The starting design is a 71-residue minibinder with three helices. It lays the first and third against a helical face of its target, a tetratricopeptide repeat protein from an unclassified Nostoc.

Target sequence: MYNQAVTFADDNHYTQIKARALTGLAELYREQQEFETAFSYNSKAIVLLDKIGAKCDLAEAYYQLGLTYQKMEELENSKENFDKAIRLFREIEAPKQIEKVRRAKENGGSNQIE

Starting binder: MSEEEEKEREEEAMIFLVDEAEEFFSRKIEDKKASPEEKEYYRNLLKRLRKAKEEKDLKEFTKVFDEFINR

Structure prediction before any mutation:
Amino acid sequence: MYNQAVTFADDNHYTQIKARALTGLAELYREQQEFETAFSYNSKAIVLLDKIGAKCDLAEAYYQLGLTYQKMEELENSKENFDKAIRLFREIEAPKQIEKVRRAKENGGSNQIE
Amino acid sequence: MSEEEEKEREEEAMIFLVDEAEEFFSRKIEDKKASPEEKEYYRNLLKRLRKAKEEKDLKEFTKVFDEFINR
Repeated sequence: MYNQAVTFADDNHYTQIKARALTGLAELYREQQEFETAFSYNSKAIVLLDKIGAKCDLAEAYYQLGLTYQKMEELENSKENFDKAIRLFREIEAPKQIEKVRRAKENGGSNQIE
Repeated sequence: MSEEEEKEREEEAMIFLVDEAEEFFSRKIEDKKASPEEKEYYRNLLKRLRKAKEEKDLKEFTKVFDEFINR
């Protein structure tokens, strides 16, 4: 029989799955170049993920938002969101994810001097 | 990016999202504590999601997830 702590964890998992769906939809609409729709889904995902404290998924949502800005050639906004993703991935000690984000930053900023 | 690379990324994202949803929806369908109505709800979503992925129907794919998200 589940206790209240297990039931609470199940509710967060339900919310987390919804947020992952939103982030995935944002990615799909970015690839379709439907940026307004992608932003809308990404924003909803970030709200949910921040609320439940899911740092890994939250970092992924910021990464996806950075990719969307990058496709729009809005490099300042792209960098800001990639940096948020890196900060969160660093907090959870996810070095492979940090390298993923850094590689994406380099592709969009090939003309930049670090 | 080439048109081919963009389609590949879209397909990969759909596959990943379906795989995660399938795990969760199947768990709900098999949950003995779930009502018959709840199980039927998730069966319907999963069937539609699989069909939308197979047909690459982004609109139906989105509609299925929107229904889940807004419940």

Every structure and binding outcome here is a computed prediction, with no assay behind it. Each variant is compared with the parent sequence, meaning the best design so far, and all substitutions are in the binder.

## R9Y and V64A

Arg9, in the binder's first helix, grazes target Glu31, while Val64, in the third, has no steady target contact. Does R9Y with V64A gain or lose predicted affinity?

It loses affinity, and the model cannot place the variant with confidence. Tyrosine may give up an attraction to the acidic glutamate, or alanine may loosen the binder's own packing.

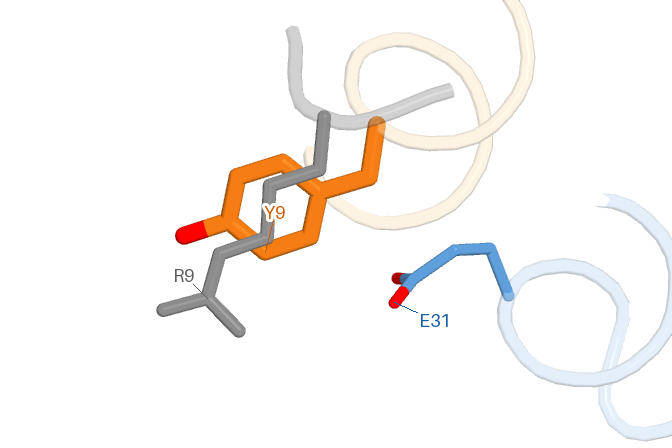
R9Y near target Glu31, with the old side chain gray, the new one orange and target residues blue. In every panel, a dashed line is a polar contact in that particular model; some don't hold up in repeat predictions, and the text doesn't count them.

## R9Y and E37K

Now the same substitution at Arg9 comes with E37K, at a second-helix glutamate that makes no lasting target contact. Does this pair reduce predicted binding?

Yes, it does, again without a reliable pose. Suspicion falls on the shared R9Y, although it is never tested alone.

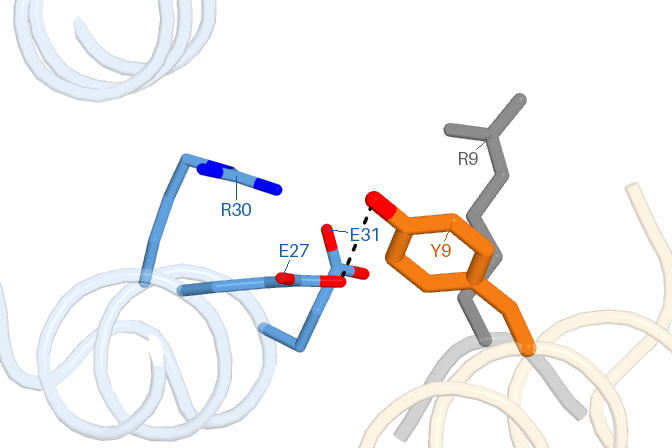
R9Y beside target Glu27, Arg30 and Glu31.

## E3P and T62V

Binder Glu3 sits clear of the target in the first helix. Thr62, in the third, hydrogen-bonds to target Tyr29 and packs against it and Tyr41. What do E3P and T62V do to predicted affinity?

They lower it, leaving the pose uncertain. Valine matches threonine in size but lacks the hydroxyl, so a lost hydrogen bond is one plausible cause. Proline could also disturb the start of its helix.

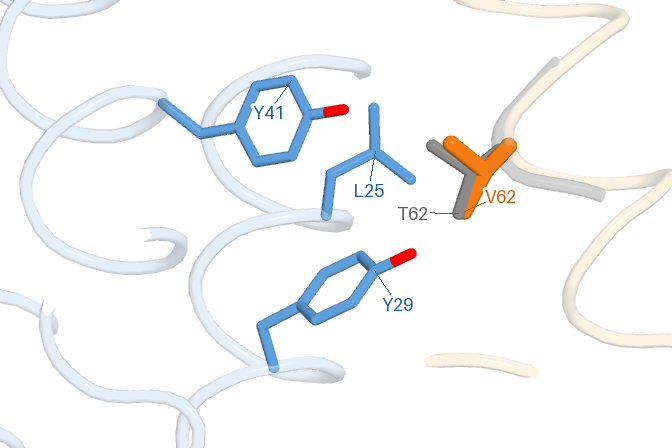
T62V among target Leu25, Tyr29 and Tyr41.

## T62I and I69R

Consider binder Thr62 again, along with third-helix Ile69, which rests on target Leu22 and makes a backbone hydrogen bond to Lys18. Would T62I with I69R make modelled binding better or worse?

Worse, and no dependable pose emerges. Isoleucine, like valine, has no hydroxyl to offer Tyr29. Arginine, meanwhile, would bring positive charge to a greasy patch flanked by lysines.

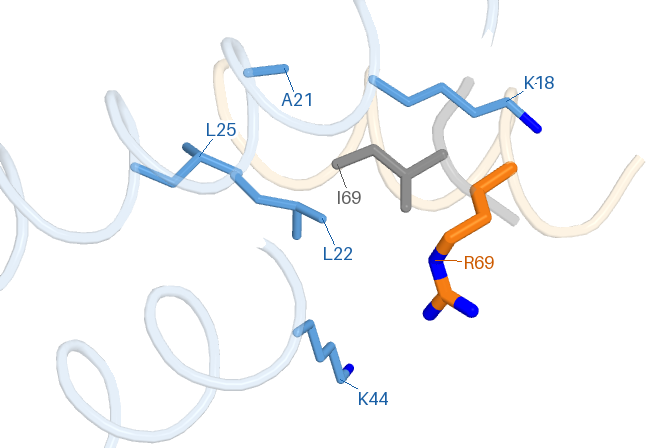
I69R with target Lys18, Ala21, Leu22, Leu25 and Lys44.

## E20F and K33R

Glu20, in the binder's first helix, forms a salt bridge with target Arg20; Lys33 lies in a loop with no steady target contact. E20F with K33R: good news or bad for predicted binding?

Bad news: binding drops and the placement is doubtful. Phenylalanine cannot form a salt bridge, which seems a likelier cause than exchanging one basic residue for another.

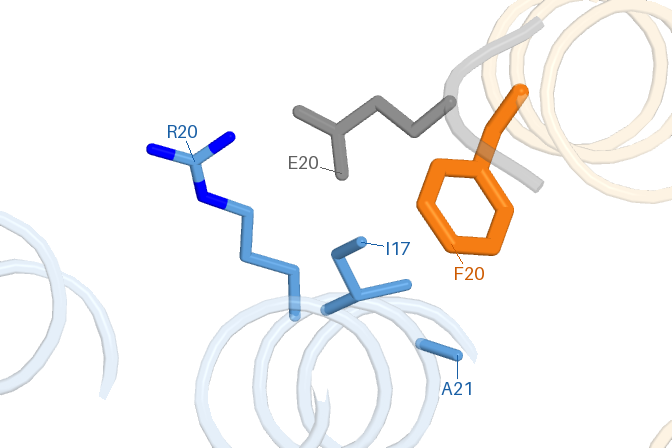
E20F near target Ile17, Arg20 and Ala21.

## Y42K and D66P

Binder Tyr42, in the second helix, just brushes target Tyr14. Asp66, in the third, lies against target Tyr41 and hydrogen-bonds to it. Is Y42K with D66P expected to gain or lose affinity?

It is expected to lose affinity, and has no convincing pose. Proline removes the carboxylate and tends to break helices, so it may disrupt the surrounding contacts too.

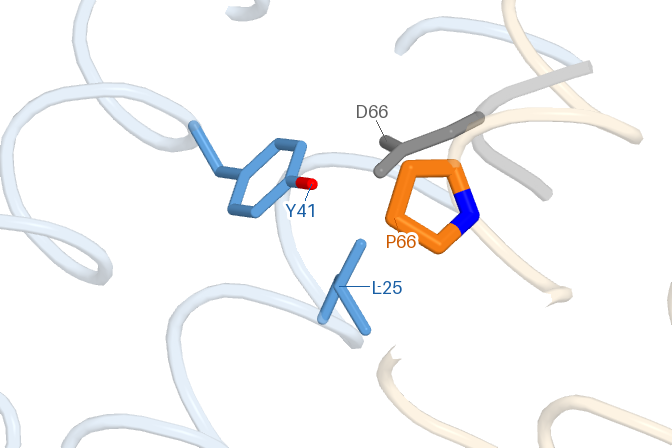
D66P beside target Leu25 and Tyr41.

## L58M and F61M

In the binder's third helix, Leu58 touches target Leu28, Tyr29 and Gln32, and Phe61 also leans on Leu28. Do L58M and F61M reduce predicted binding?

Yes, and the model settles on no clear pose. Methionine is hydrophobic but flexible, and two of them may supply a less well-defined surface than leucine and phenylalanine do.

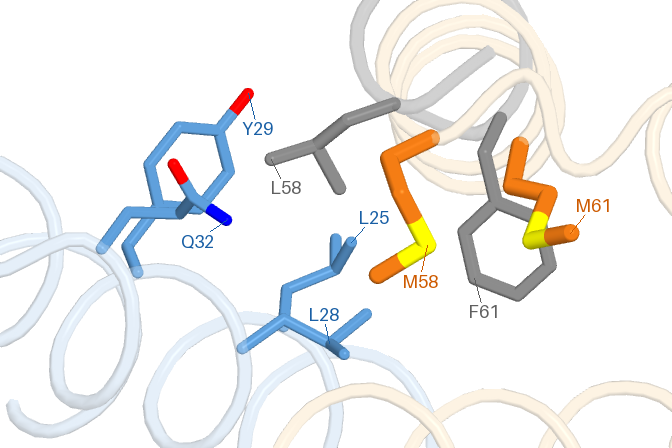
L58M and F61M with target Leu25, Leu28, Tyr29 and Gln32.

## E10K and R27N

Binder Glu10 packs against and hydrogen-bonds to target Gln32. Farther along the first helix, Arg27 hydrogen-bonds to target His13. What do E10K and R27N do to computed affinity?

They lower it, with no trustworthy pose to inspect. Both hydrogen bonds are at risk, and the shorter asparagine may not reach His13, but we cannot separate the two effects.

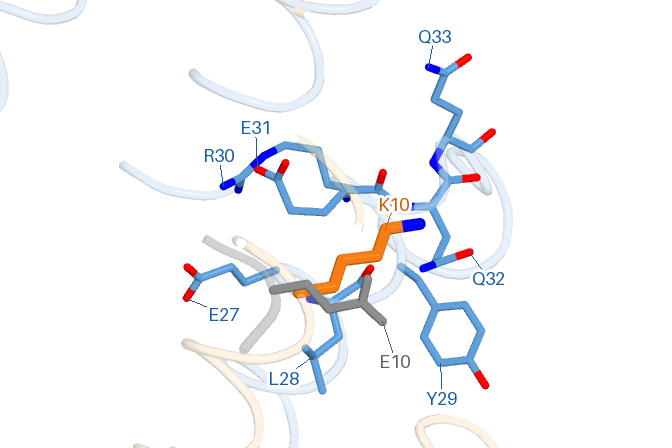
E10K beside the target stretch from Glu27 to Gln33.

## M1S and E10R

Take binder Glu10, still paired with target Gln32, and Met1, at the tip of the chain without a stable target contact. Would M1S with E10R be better or worse for predicted binding?

Better, and this variant becomes the parent sequence. Ser1 stays off the target, while Arg10 forms salt bridges with target Glu27 and Glu31. The pose shifts: binder Leu17 trades target Gly24 for Arg20, Thr62 reaches Leu25, Asp66 hydrogen-bonds to Tyr29, and Leu58 leaves Tyr29 and Gln32.

Charge pairing plausibly helps, though M1S may contribute. Since the lysine variant fared worse, either arginine's reach matters or R27N masked a benefit.

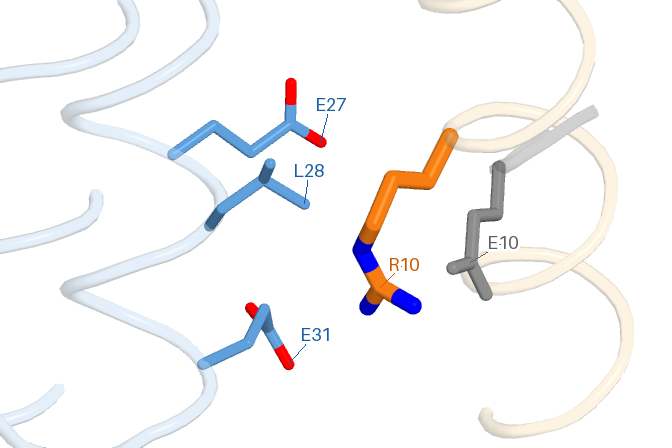
E10R with target Glu27, Leu28 and Glu31.

## M14H and L58A

Binder Met14 and Leu58 converge on target Leu28 from the first and third helices. Are M14H and L58A good or bad for predicted binding?

Bad: binding drops sharply, and the pose becomes uncertain. Histidine is more polar and alanine much smaller, so together they probably strip Leu28 of its hydrophobic cover.

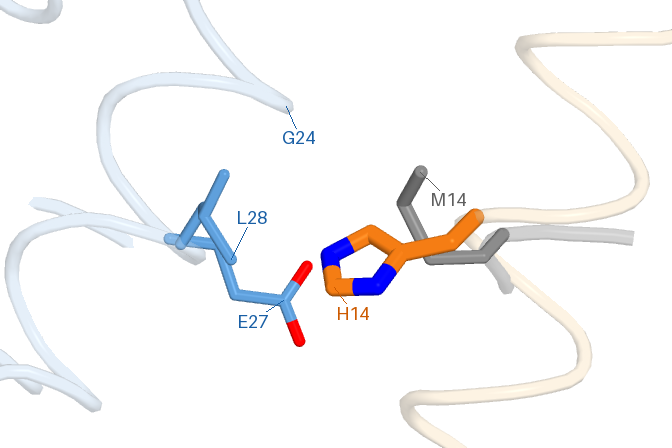
M14H near target Gly24, Glu27 and Leu28.

## L17I and F68Y

Leu17, in the binder's first helix, rests on target Arg20 and Ala21. Phe68, in the third, meets Tyr14, Ile17 and Lys18. Does L17I with F68Y gain or lose modelled affinity?

It loses a great deal and cannot be placed reliably. Isoleucine branches closer to the backbone and tyrosine adds a hydroxyl, and a snug interface might reject either small change.

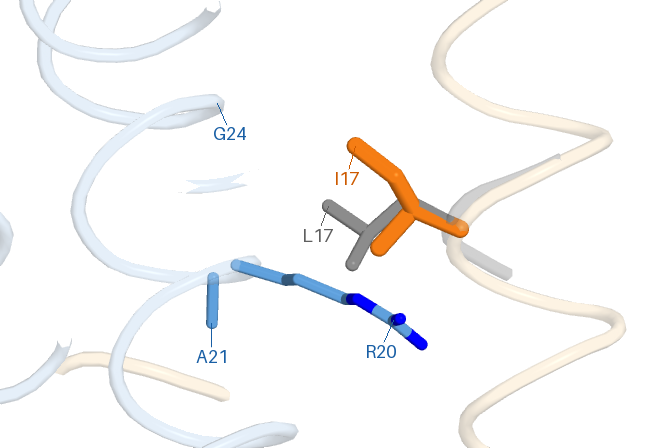
L17I beside target Arg20, Ala21 and Gly24.

## A34V and I69V

Binder Ala34 sits in a loop without steady target contact. Ile69 now touches target Lys18, Leu22 and Tyr41, keeping its backbone hydrogen bond to Lys18. Do A34V and I69V reduce predicted binding?

No, they increase it greatly, and both enter the parent sequence. Val34 remains off the target. Val69 loses the hydrogen bond but adds target Ala21 and Leu25 to its packing partners, and binder Asn70 gains a hydrogen bond to Tyr41. The smaller side chain may let the helix sit closer, though A34V could help indirectly.

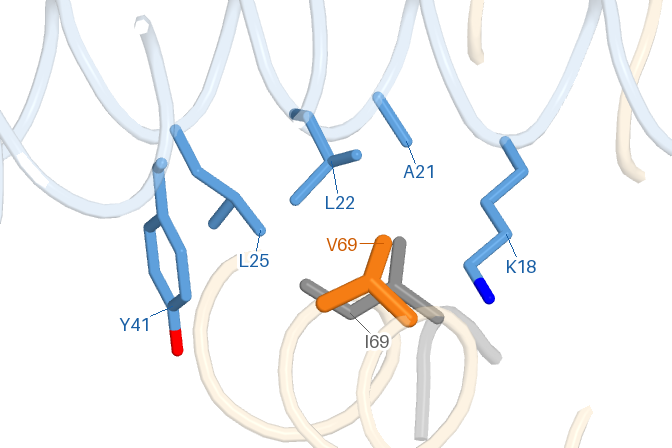
I69V among target Lys18, Ala21, Leu22, Leu25 and Tyr41.

## K28W and E38S

Lys28, in the binder's first helix, makes a salt bridge with target Asp10; second-helix Glu38 has no regular target partner. What do K28W and E38S do to predicted affinity?

They lower it steeply, and no firm pose is found. Tryptophan puts bulk where a charge pair was, and serine may weaken its helix.

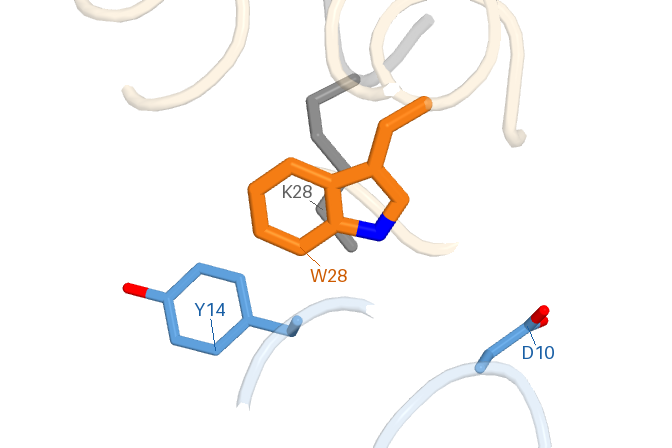
K28W near target Asp10 and Tyr14.

## E20L and D66K

Binder Glu20 touches target Ile17 and pairs with Arg20, while Asp66 packs against and hydrogen-bonds to Tyr29 and Tyr41. Would E20L with D66K make computed binding better or worse?

Much worse. Leu20 packs against target Ile17, Arg20 and Ala21, but Lys66 only skims Leu25 and the two tyrosines. As the pose shifts, binder Leu17 gains target Gly24 and Leu28, while Met14 loses Leu28. The new packing apparently cannot repay the lost salt bridge and hydrogen bonds, consistent with the earlier variants at both positions.

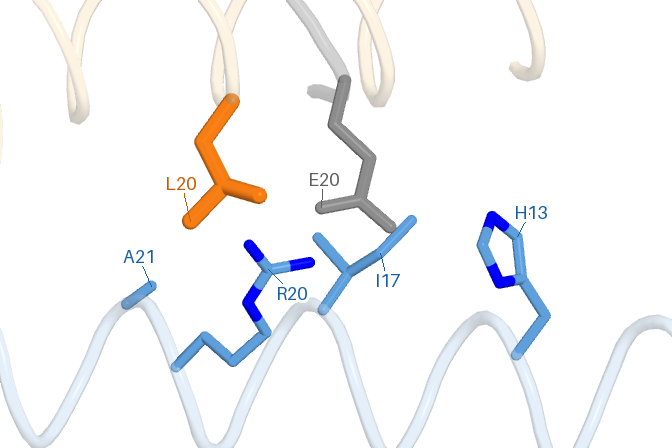
E20L with target His13, Ile17, Arg20 and Ala21.

## E6L and R10L

In the binder's first helix, Glu6 lies near the like charge of target Glu27, while Arg10 packs against that glutamate and forms a salt bridge with it. E6L with R10L: good news or bad for predicted binding?

Good news: affinity rises, and the parent sequence takes both substitutions. Leu6 rests on target Glu31, and Leu10 on Glu27 and Leu28. Binder Met14, Phe24 and Phe25 pick up target Gly24, Asp10 and Tyr14, respectively, although Arg27 loses its hydrogen bond to His13 and Val69 leaves Lys18. Relieved repulsion and extra hydrophobic contact probably outweigh the salt bridge, so position 10 need not be charged.

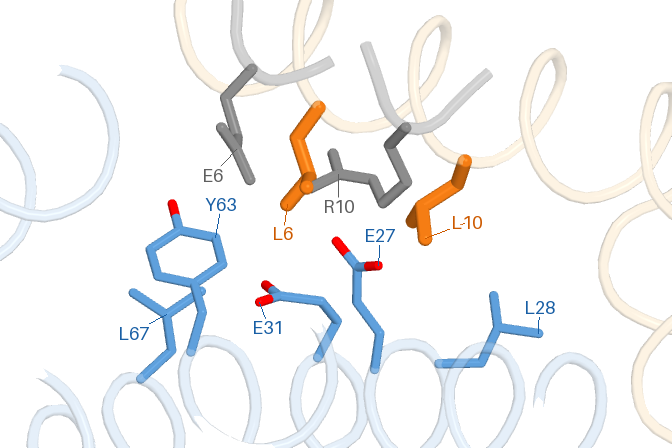
E6L and R10L with target Glu27, Leu28, Glu31, Tyr63 and Leu67.

## F24N and R71Y

Phe24, in the binder's first helix, spans target Asp10, His13, Tyr14 and Ile17. The terminal Arg71 makes no steady target contact. Does F24N with R71Y gain or lose predicted affinity?

It loses heavily, and its pose is unresolved. A small polar asparagine is unlikely to replace the ring's broad packing, making F24N the stronger suspect.

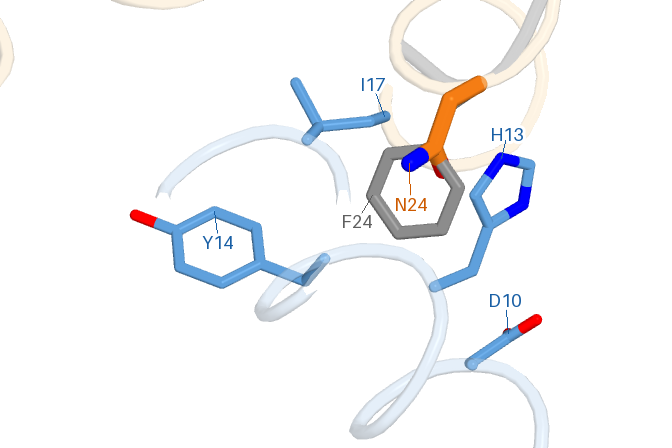
F24N among target Asp10, His13, Tyr14 and Ile17.

## L10F and V69I

Binder Leu10 lies on target Glu27 and Leu28, and Val69 on Ala21, Leu22, Leu25 and Tyr41. Do L10F and V69I reduce predicted binding?

Yes, severely, with no secure pose. Both add bulk and may crowd the interface. That fits the earlier gain with valine at 69, but the rigid ring at 10 could equally be responsible.

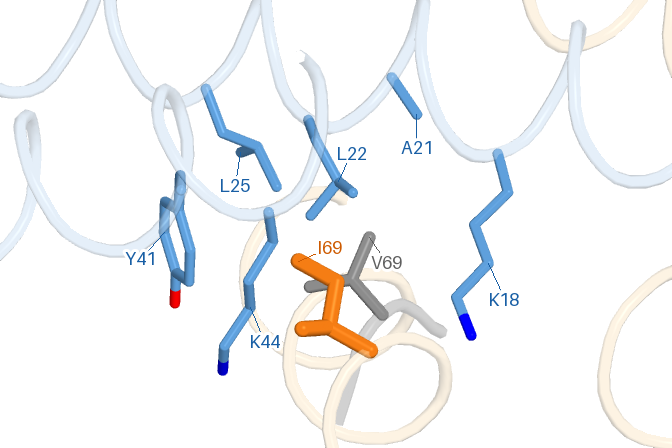
V69I with target Lys18, Ala21, Leu22, Leu25, Tyr41 and Lys44.

## What the target asks of a binder

The best design overall carries M1S, E6L, E10L, A34V and I69V. Its modelled interface is confident, and its predicted binding is far better than that of the starting design.

Final binder: SSEEELKERLEEAMIFLVDEAEEFFSRKIEDKKVSPEEKEYYRNLLKRLRKAKEEKDLKEFTKVFDEFVNR

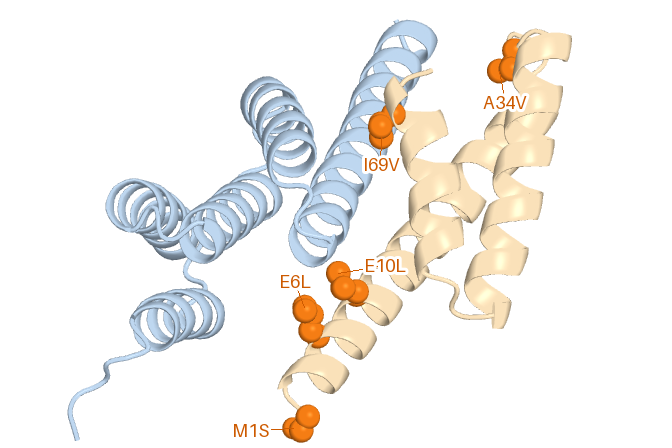
The final complex, with the target pale blue, the binder pale orange and side chains that differ from the start as orange spheres.

What, then, do the predictions favor? Because substitutions come in pairs, each preference is an inference. The center is hydrophobic: binder Leu10, Met14 and Leu58 surround target Leu28, while Leu17, Phe65 and a compact Val69 cover the surface around Ala21 and Leu25. The rings of Phe24 and Phe68 lie against target Tyr14 and Ile17, and Leu6 extends the packing to Glu31.

Around that center, the predictions favor matched polar partners: binder Arg9 with target Glu27, Glu20 with Arg20, Lys28 with Asp10, and Asp66 and Asn70 with Tyr41. Small, polar Thr62 stays beside target Tyr29. They argue against an acid facing Glu27, proline within an interface helix, stripping away the charges at 20, 28 or 66, polar or undersized replacements in the hydrophobic center, and added bulk at 69 or an aromatic ring at 10.